# Tuning a nanobody against 6-carboxy-5,6,7,8-tetrahydropterin synthase

The starting design is a nanobody (VHH) that sets all three CDRs against a mostly helical patch of bacterial 6-carboxy-5,6,7,8-tetrahydropterin synthase. Every structure and outcome here is a computed prediction, untested by experiment.

Target sequence: MWIISKEFRFDAAHKLPHHDGKCQRLHGHSFVGKVSIKSDSLKSEGSQVGMVLDYGIIKKYLEPMRDRYLDHHYLNESTGLENPTSEELARWIFNYLKQDGLEGLYSVEIQETCTSSCIYFGEDEA

Starting nanobody: QVQLVETGGGLVQAGGSLRLSCAASGRTDSIYAIAWFRQAPGTEREFVALIYLMGKAEYADSVKGRFVISRDNDKNMAYLQMNSLKSEDTAIYYCGAQTRFLDGPLIEASDYDYWGQGTQVTVSS

Co-folded model of the target and the binder:
């Protein structure tokens, strides 16, 4: 079994309307996201032989999503999330990439700070 | 702020083929999914096929194996290749675009924000 990962970064603003503190107001973060792909086998032929998935393919899925919805955006509006916590963002990104057809998607991790992160594994994964 | 124009409809014999085109203009960089729906007189719009930004496609059971959806993101075009046409495929075909992400499946007409005017496909026996 293999797990491969690709990091991506975005700078975004959000509000957390149900928060008891300053996060109710508009504020920004430099987020680090990490997408992980799982496979029990490696590709047996073609240009990806010996790989789980080419990292360039993962990048092709990530860049449109990052540029259209995340980087330099107000997340409450661009994602449609009322309360875009790290947990909600991780789930949103996972669901987006899964629906867009990213093969083998295992988890999405979001870091808002250097010392804390949230990992979402999807629903219904057996 | 997205406009869609369907072309390629017409009259075709049963067993024949037809290719529909959907040209998008305006804020095309906001389009995530493109779909084809169809409507026969006296019915509601019926899902036919959809394609996501990176090329994953889904089909209604009634058209699987006969229809192929594709898109060209550089040209802002989507296509529906219809093969082995049957009389029950007769309908007005509509192109729809989704510009906000919705967790799927995207098989309901209400999942789509923008629509074209429609193009008639008539399959004669």

Numbering runs sequentially along each chain and follows no antibody scheme. In CDR1, the backbones of D29 and I31 hydrogen-bond to target R68, while Y32 lies against target Y96 and D100. In CDR2, L53 and M54 make backbone hydrogen bonds to target D100. In CDR3, F101 rests against target W92, N95, Y96 and Q99, and the backbones of binder L102 and G104 hydrogen-bond to that glutamine.

Each trial modifies the parent, meaning the best design so far, and is compared with it.

## Trial 1: F101L and L102M

F101L with L102M is predicted to be strongly deleterious. In the parent, the F101 ring meets target W92 and Y96, while binder L102 contributes a backbone bond. The variant has no reliable pose. Leucine may be a poor substitute for a ring among aromatics, though the two changes cannot be separated.

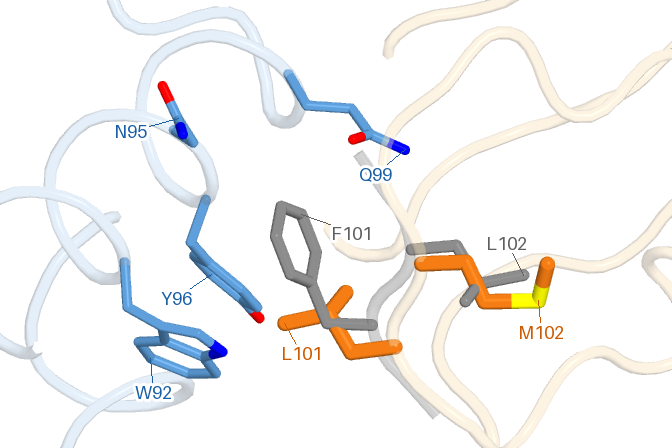
F101L and L102M beside target W92, N95, Y96 and Q99, with old side chains gray, new ones orange and target residues blue. Dashes in these pictures mark polar contacts in a single prediction; some don't hold up in repeat predictions, and the text doesn't count them.

## Trial 2: D29Q and K56S

D29Q with K56S is far inferior by the score. The parent's K56 reaches from CDR2 to target D100 and G101, and its D29 bonds to target R68 through the backbone. Both changes remove a charge near an opposite one on the target, which may be why the variant cannot be placed with confidence.

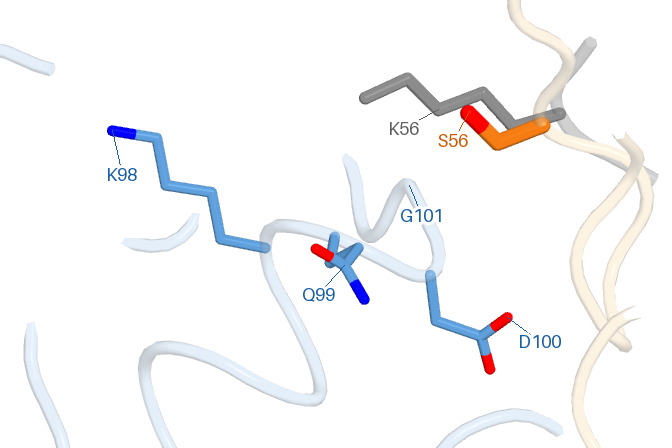
K56S with target K98, Q99, D100 and G101.

## Trial 3: D29V and Y32L

D29V with Y32L is expected to hurt badly. Binder Y32 normally lies against target Y96 and hydrogen-bonds to the backbone of target D100. Leucine has neither ring nor hydroxyl, and valine removes the acid near target R68. With no dependable pose, either loss could be responsible.

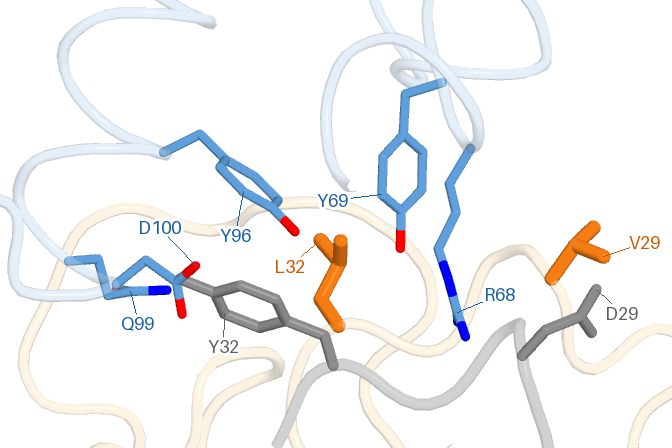
Y32L and D29V near target R68, Y96 and D100.

## Trial 4: S30T and D103T

S30T with D103T is predicted to be neutral, so the parent stays. Binder position 30 only grazes target R68 and Y69 with either side chain. In CDR3, D103 rests on target N95, whereas threonine merely brushes N95 and Q99, suggesting that this packing contributes little.

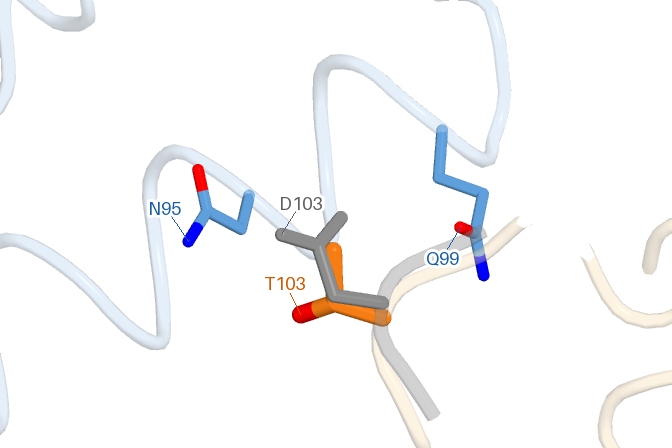
D103T beside target N95 and Q99.

## Trial 5: L102S and D103N

L102S with D103N leaves the score about level and is not kept. Serine preserves the backbone bond to target Q99, so that bond does not need leucine, and asparagine sits on target N95 as aspartate does. Binder F101 trades its contacts with target N95 and Q99 for one with Y69.

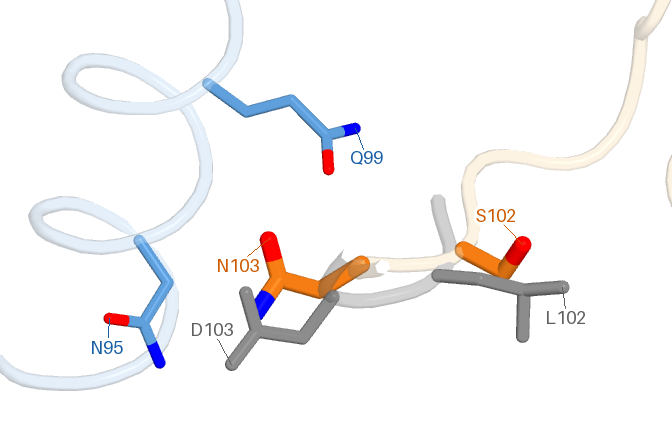
D103N and L102S with target N95 and Q99.

## Trial 6: D103N and L106S

D103N with L106S is expected to make little difference, and the starting design remains the parent. Binder N103 again meets target N95, while position 106 in CDR3 skims target Q99 as either leucine or serine. Essentially unchanged contacts fit the flat result.

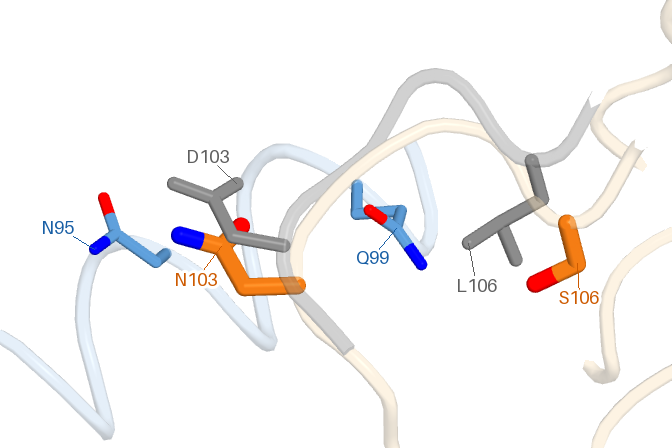
D103N and L106S near target N95 and Q99.

## Trial 7: L53K and F101I

L53K with F101I is predicted to be highly deleterious. Lysine puts a positive charge where the parent's L53 touches target P64 and R68, and isoleucine removes the ring facing target W92 and Y96. Repulsion and lost aromatic packing are both plausible, but there is no trustworthy pose to check.

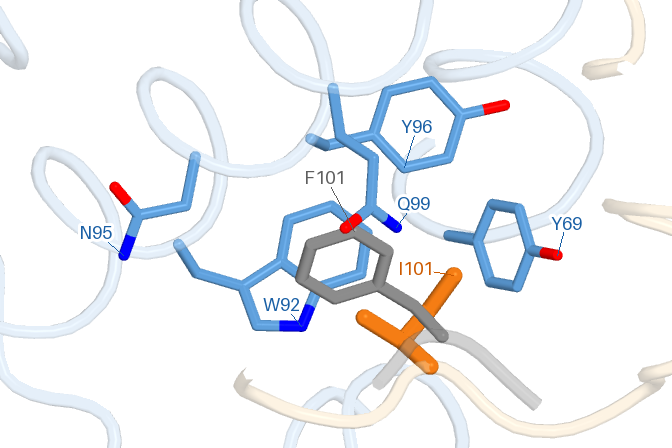
F101I laid onto the earlier design's pose, with target Y69, W92, N95, Y96 and Q99.

## Trial 8: F101W and D103N

F101W with D103N is predicted to be beneficial, and the pair makes the new parent. Tryptophan keeps phenylalanine's contacts with target W92, N95 and Y96, gives up Q99 and reaches Y69. Binder N103 stays on target N95. The larger indole plausibly covers this aromatic patch better, and D103N has so far appeared only in neutral pairs, but neither change is tested alone.

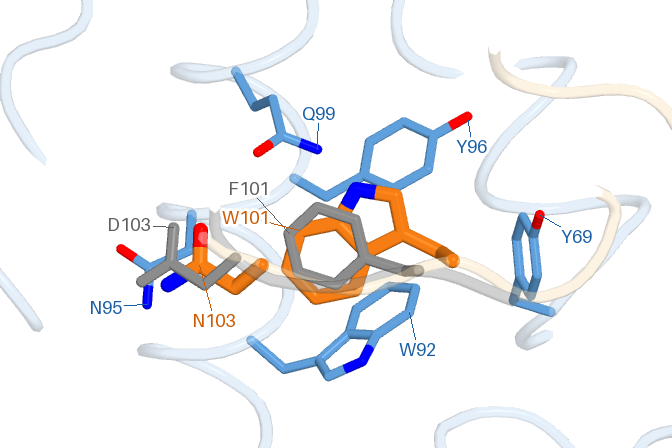
F101W and D103N among target Y69, W92, N95, Y96 and Q99.

## Trial 9: Y32K and G104F

Y32K with G104F is expected to hurt severely. Lysine replaces the ring that lies on target Y96 and D100, and phenylalanine adds bulk where the CDR3 backbone bonds to target Q99. No convincing pose emerges. The result resembles the earlier loss of binder Y32, although crowding at position 104 could also contribute.

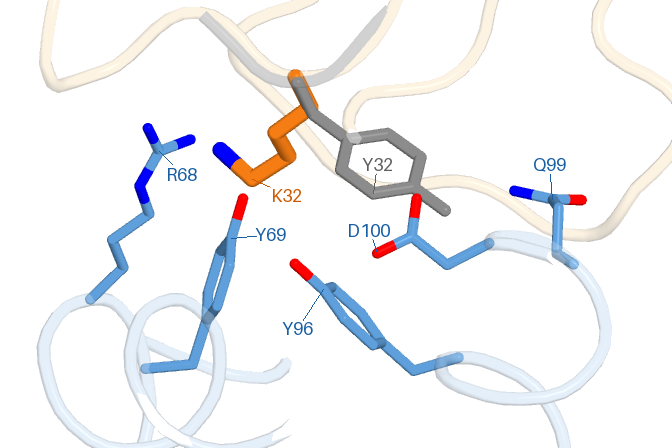
Y32K superposed on the earlier design's pose, near target Y96, Q99 and D100.

## Trial 10: L53P and L106S

L53P with L106S is inferior by the score. The parent's L53 touches target P64 and makes a backbone bond to target D100, whereas proline, which has no amide hydrogen, simply rests against D100. Binder S106 and Y52 gain hydrogen bonds to target Q99. However, binder Y32 loses its hold on target D100, and binder W101 exchanges target Y69 for Q99. Those losses may outweigh the new bonds.

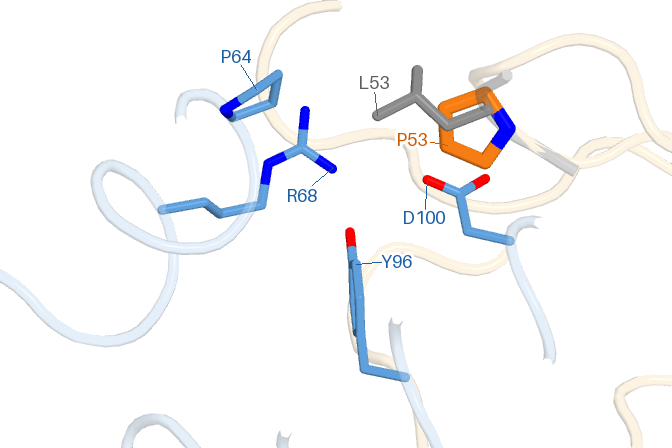
L53P with target P64, R68, Y96 and D100.

## Trial 11: L53P and L102R

L53P with L102R is superior by the score, and both changes are carried forward. Proline again trades its backbone bond for packing on target D100, while binder R102 loses the backbone bond to target Q99 and only grazes it. Binder W101 stops packing against target Y69 but bonds to it through the backbone, and gains a hydrogen bond to target Q99.

This time binder Y32 keeps its contacts. Since proline appears in both outcomes, the difference may lie in how the partner change settles the loops.

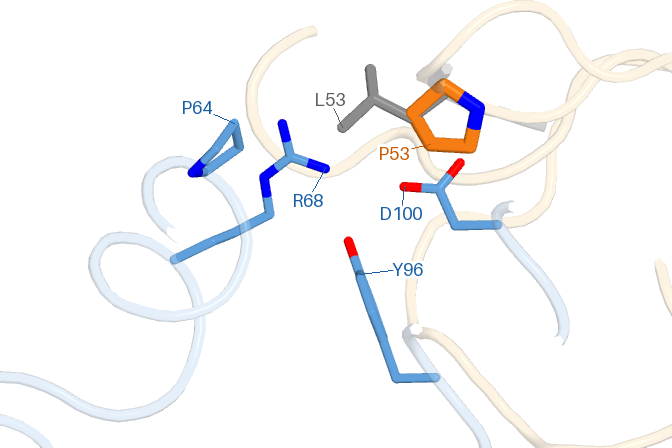
L53P beside target P64, R68, Y96 and D100.

## Trial 12: M54H

M54H is predicted to be deleterious. Methionine in CDR2 lies across target K60, Y61 and D100. Histidine keeps the packing on Y61 but meets D100 and the K60 backbone through hydrogen bonds. Binder K56 also leaves target G101, and binder W101 loses its bond to target Q99. This single change suggests that the site prefers a flexible nonpolar chain to a polar ring.

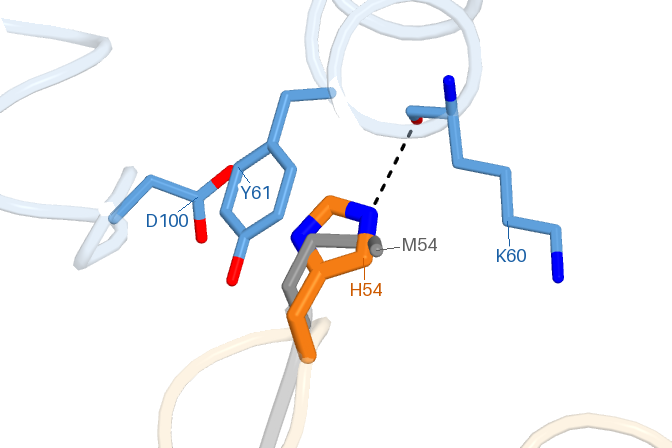
M54H against target K60, Y61 and D100.

## Trial 13: Y52F and P105I

Y52F with P105I is much inferior by the score. The parent's Y52 sits against target Q99 and D100, while its P105 makes no lasting target contact. The variant's placement is uncertain. The missing hydroxyl may matter, or proline may help shape CDR3, but the contacts do not decide it.

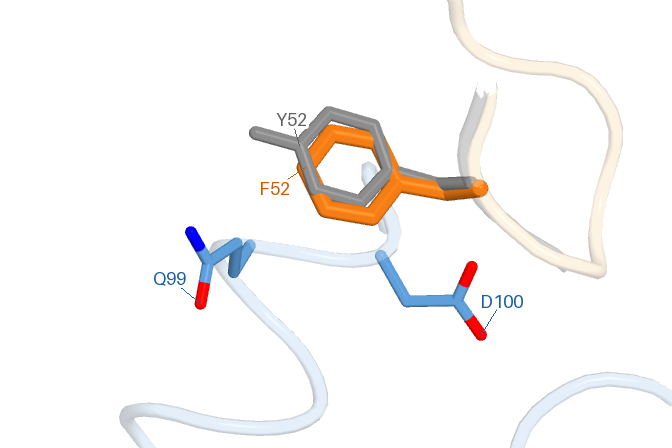
Y52F laid onto the earlier design's pose, beside target Q99 and D100.

## Trial 14: G104V

G104V is expected to help, and it joins the parent. Valine keeps glycine's backbone bond to target Q99. The only new contact brings binder R27 near target R68, a pairing of like charges, so the contacts do not explain the gain. A beta-branched residue might restrict CDR3 to a useful conformation.

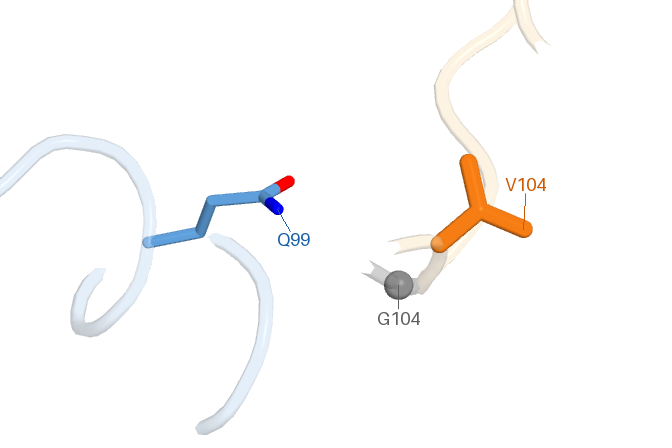
G104V next to target Q99.

## Trial 15: M54T and W101F

M54T with W101F is predicted to be strongly deleterious. Threonine shortens the chain that spans target K60, Y61 and D100. Phenylalanine offers less surface to the target's aromatics and has no side-chain donor for target Q99. The variant lacks a reliable pose, yet the starting design docks with phenylalanine here, so that reversal may not be the whole cause.

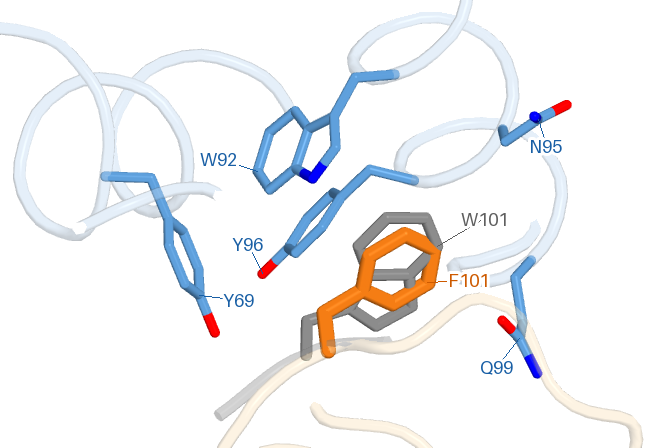
W101F among target Y69, W92, N95, Y96 and Q99.

## Trial 16: M54R and W101I

M54R with W101I is expected to hurt greatly. Arginine brings positive charge to a position touching target K60, and isoleucine strips the indole from target Y69, W92 and Y96. Disturbing two broad packing sites together probably explains the absence of a credible pose, though their shares are unknown.

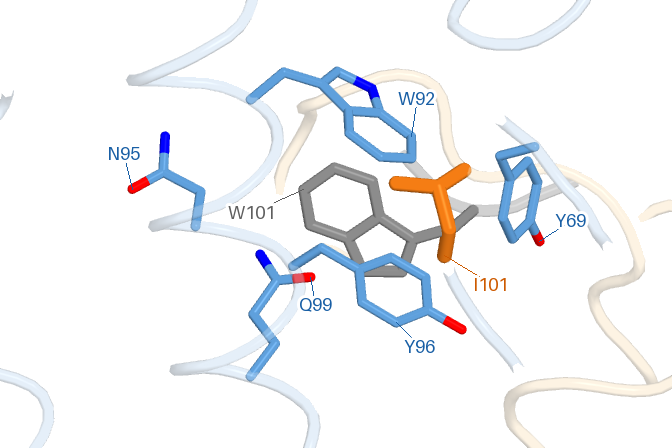
W101I with target Y69, W92, N95, Y96 and Q99.

## Trial 17: S30P

S30P is predicted to be neutral and is not adopted. Proline lies against target R68 as serine does and adds a backbone bond to it, while binder R27 is no longer close to that like charge. In exchange, binder Y32 loses its bond to the backbone of target Y96, and binder P53 leaves target D100. Gains and losses seem to cancel.

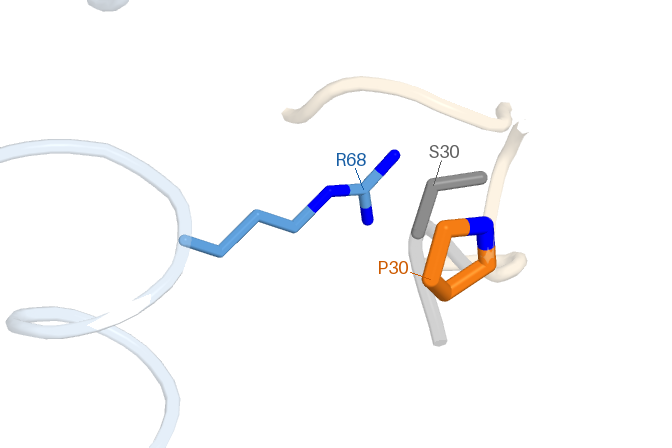
S30P beside target R68.

## Trial 18: Y32L and R100Y

Y32L with R100Y is far inferior by the score. In CDR3, tyrosine keeps arginine's bond to the backbone of target E77, adds one to that of S78, and packs against target Y69 and S78. Binder S30 also gains a backbone bond to target R68.

Leucine, however, only brushes target R68, Y69 and Y96, where the parent's Y32 packs against target Y96 and D100 and bonds to both backbones. Target D100 also loses its packing with binder P53 and its bond to binder M54. Extra contacts at the edge apparently cannot make up for a loosened center.

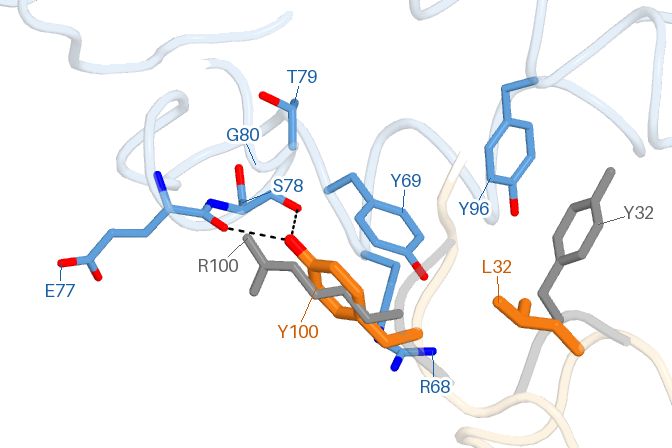
R100Y and Y32L with target R68, Y69, E77, S78 and Y96.

## The final design

The best design is the one from trial 14, which carries L53P, F101W, L102R, D103N and G104V. It is far superior to the start by the score, and its interface is predicted with confidence.

Final nanobody: QVQLVETGGGLVQAGGSLRLSCAASGRTDSIYAIAWFRQAPGTEREFVALIYPMGKAEYADSVKGRFVISRDNDKNMAYLQMNSLKSEDTAIYYCGAQTRWRNVPLIEASDYDYWGQGTQVTVSS

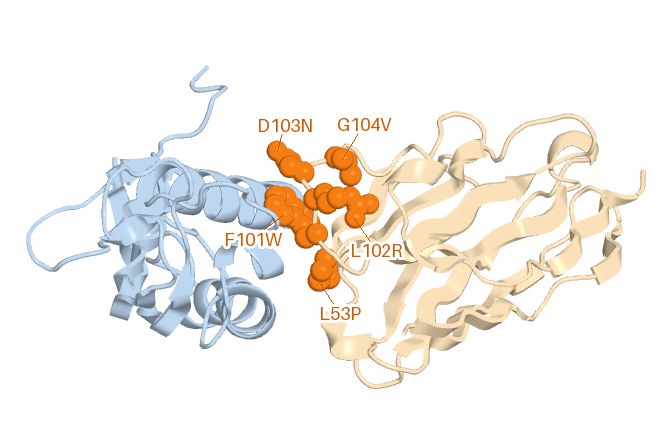
The whole final complex, with the target pale blue, the binder pale orange and side chains that differ from the start as orange spheres.

## What this target wants

The predictions favor three main packing residues on the binder. Position 101 suits a large aromatic, with tryptophan covering target Y69, W92, N95 and Y96 and bonding to Q99. Position 32 suits tyrosine, whose ring and hydroxyl engage target Y96 and D100. Position 54 suits methionine, stretched over target K60, Y61 and D100. Of these three, only position 54 is tested by a single change.

Around them, the predictions favor valine at binder 104, with its backbone bonded to target Q99, and proline at binder 53 when paired with arginine at 102. Binder positions 30 and 103 tolerate the substitutions tried.

The changes to avoid are aliphatic residues at binder 101, loss of the tyrosine at 32, and polar or charged residues at 54. Binder D29, Y52, K56 and P105 are also safest left alone, although the evidence for each comes only from paired changes.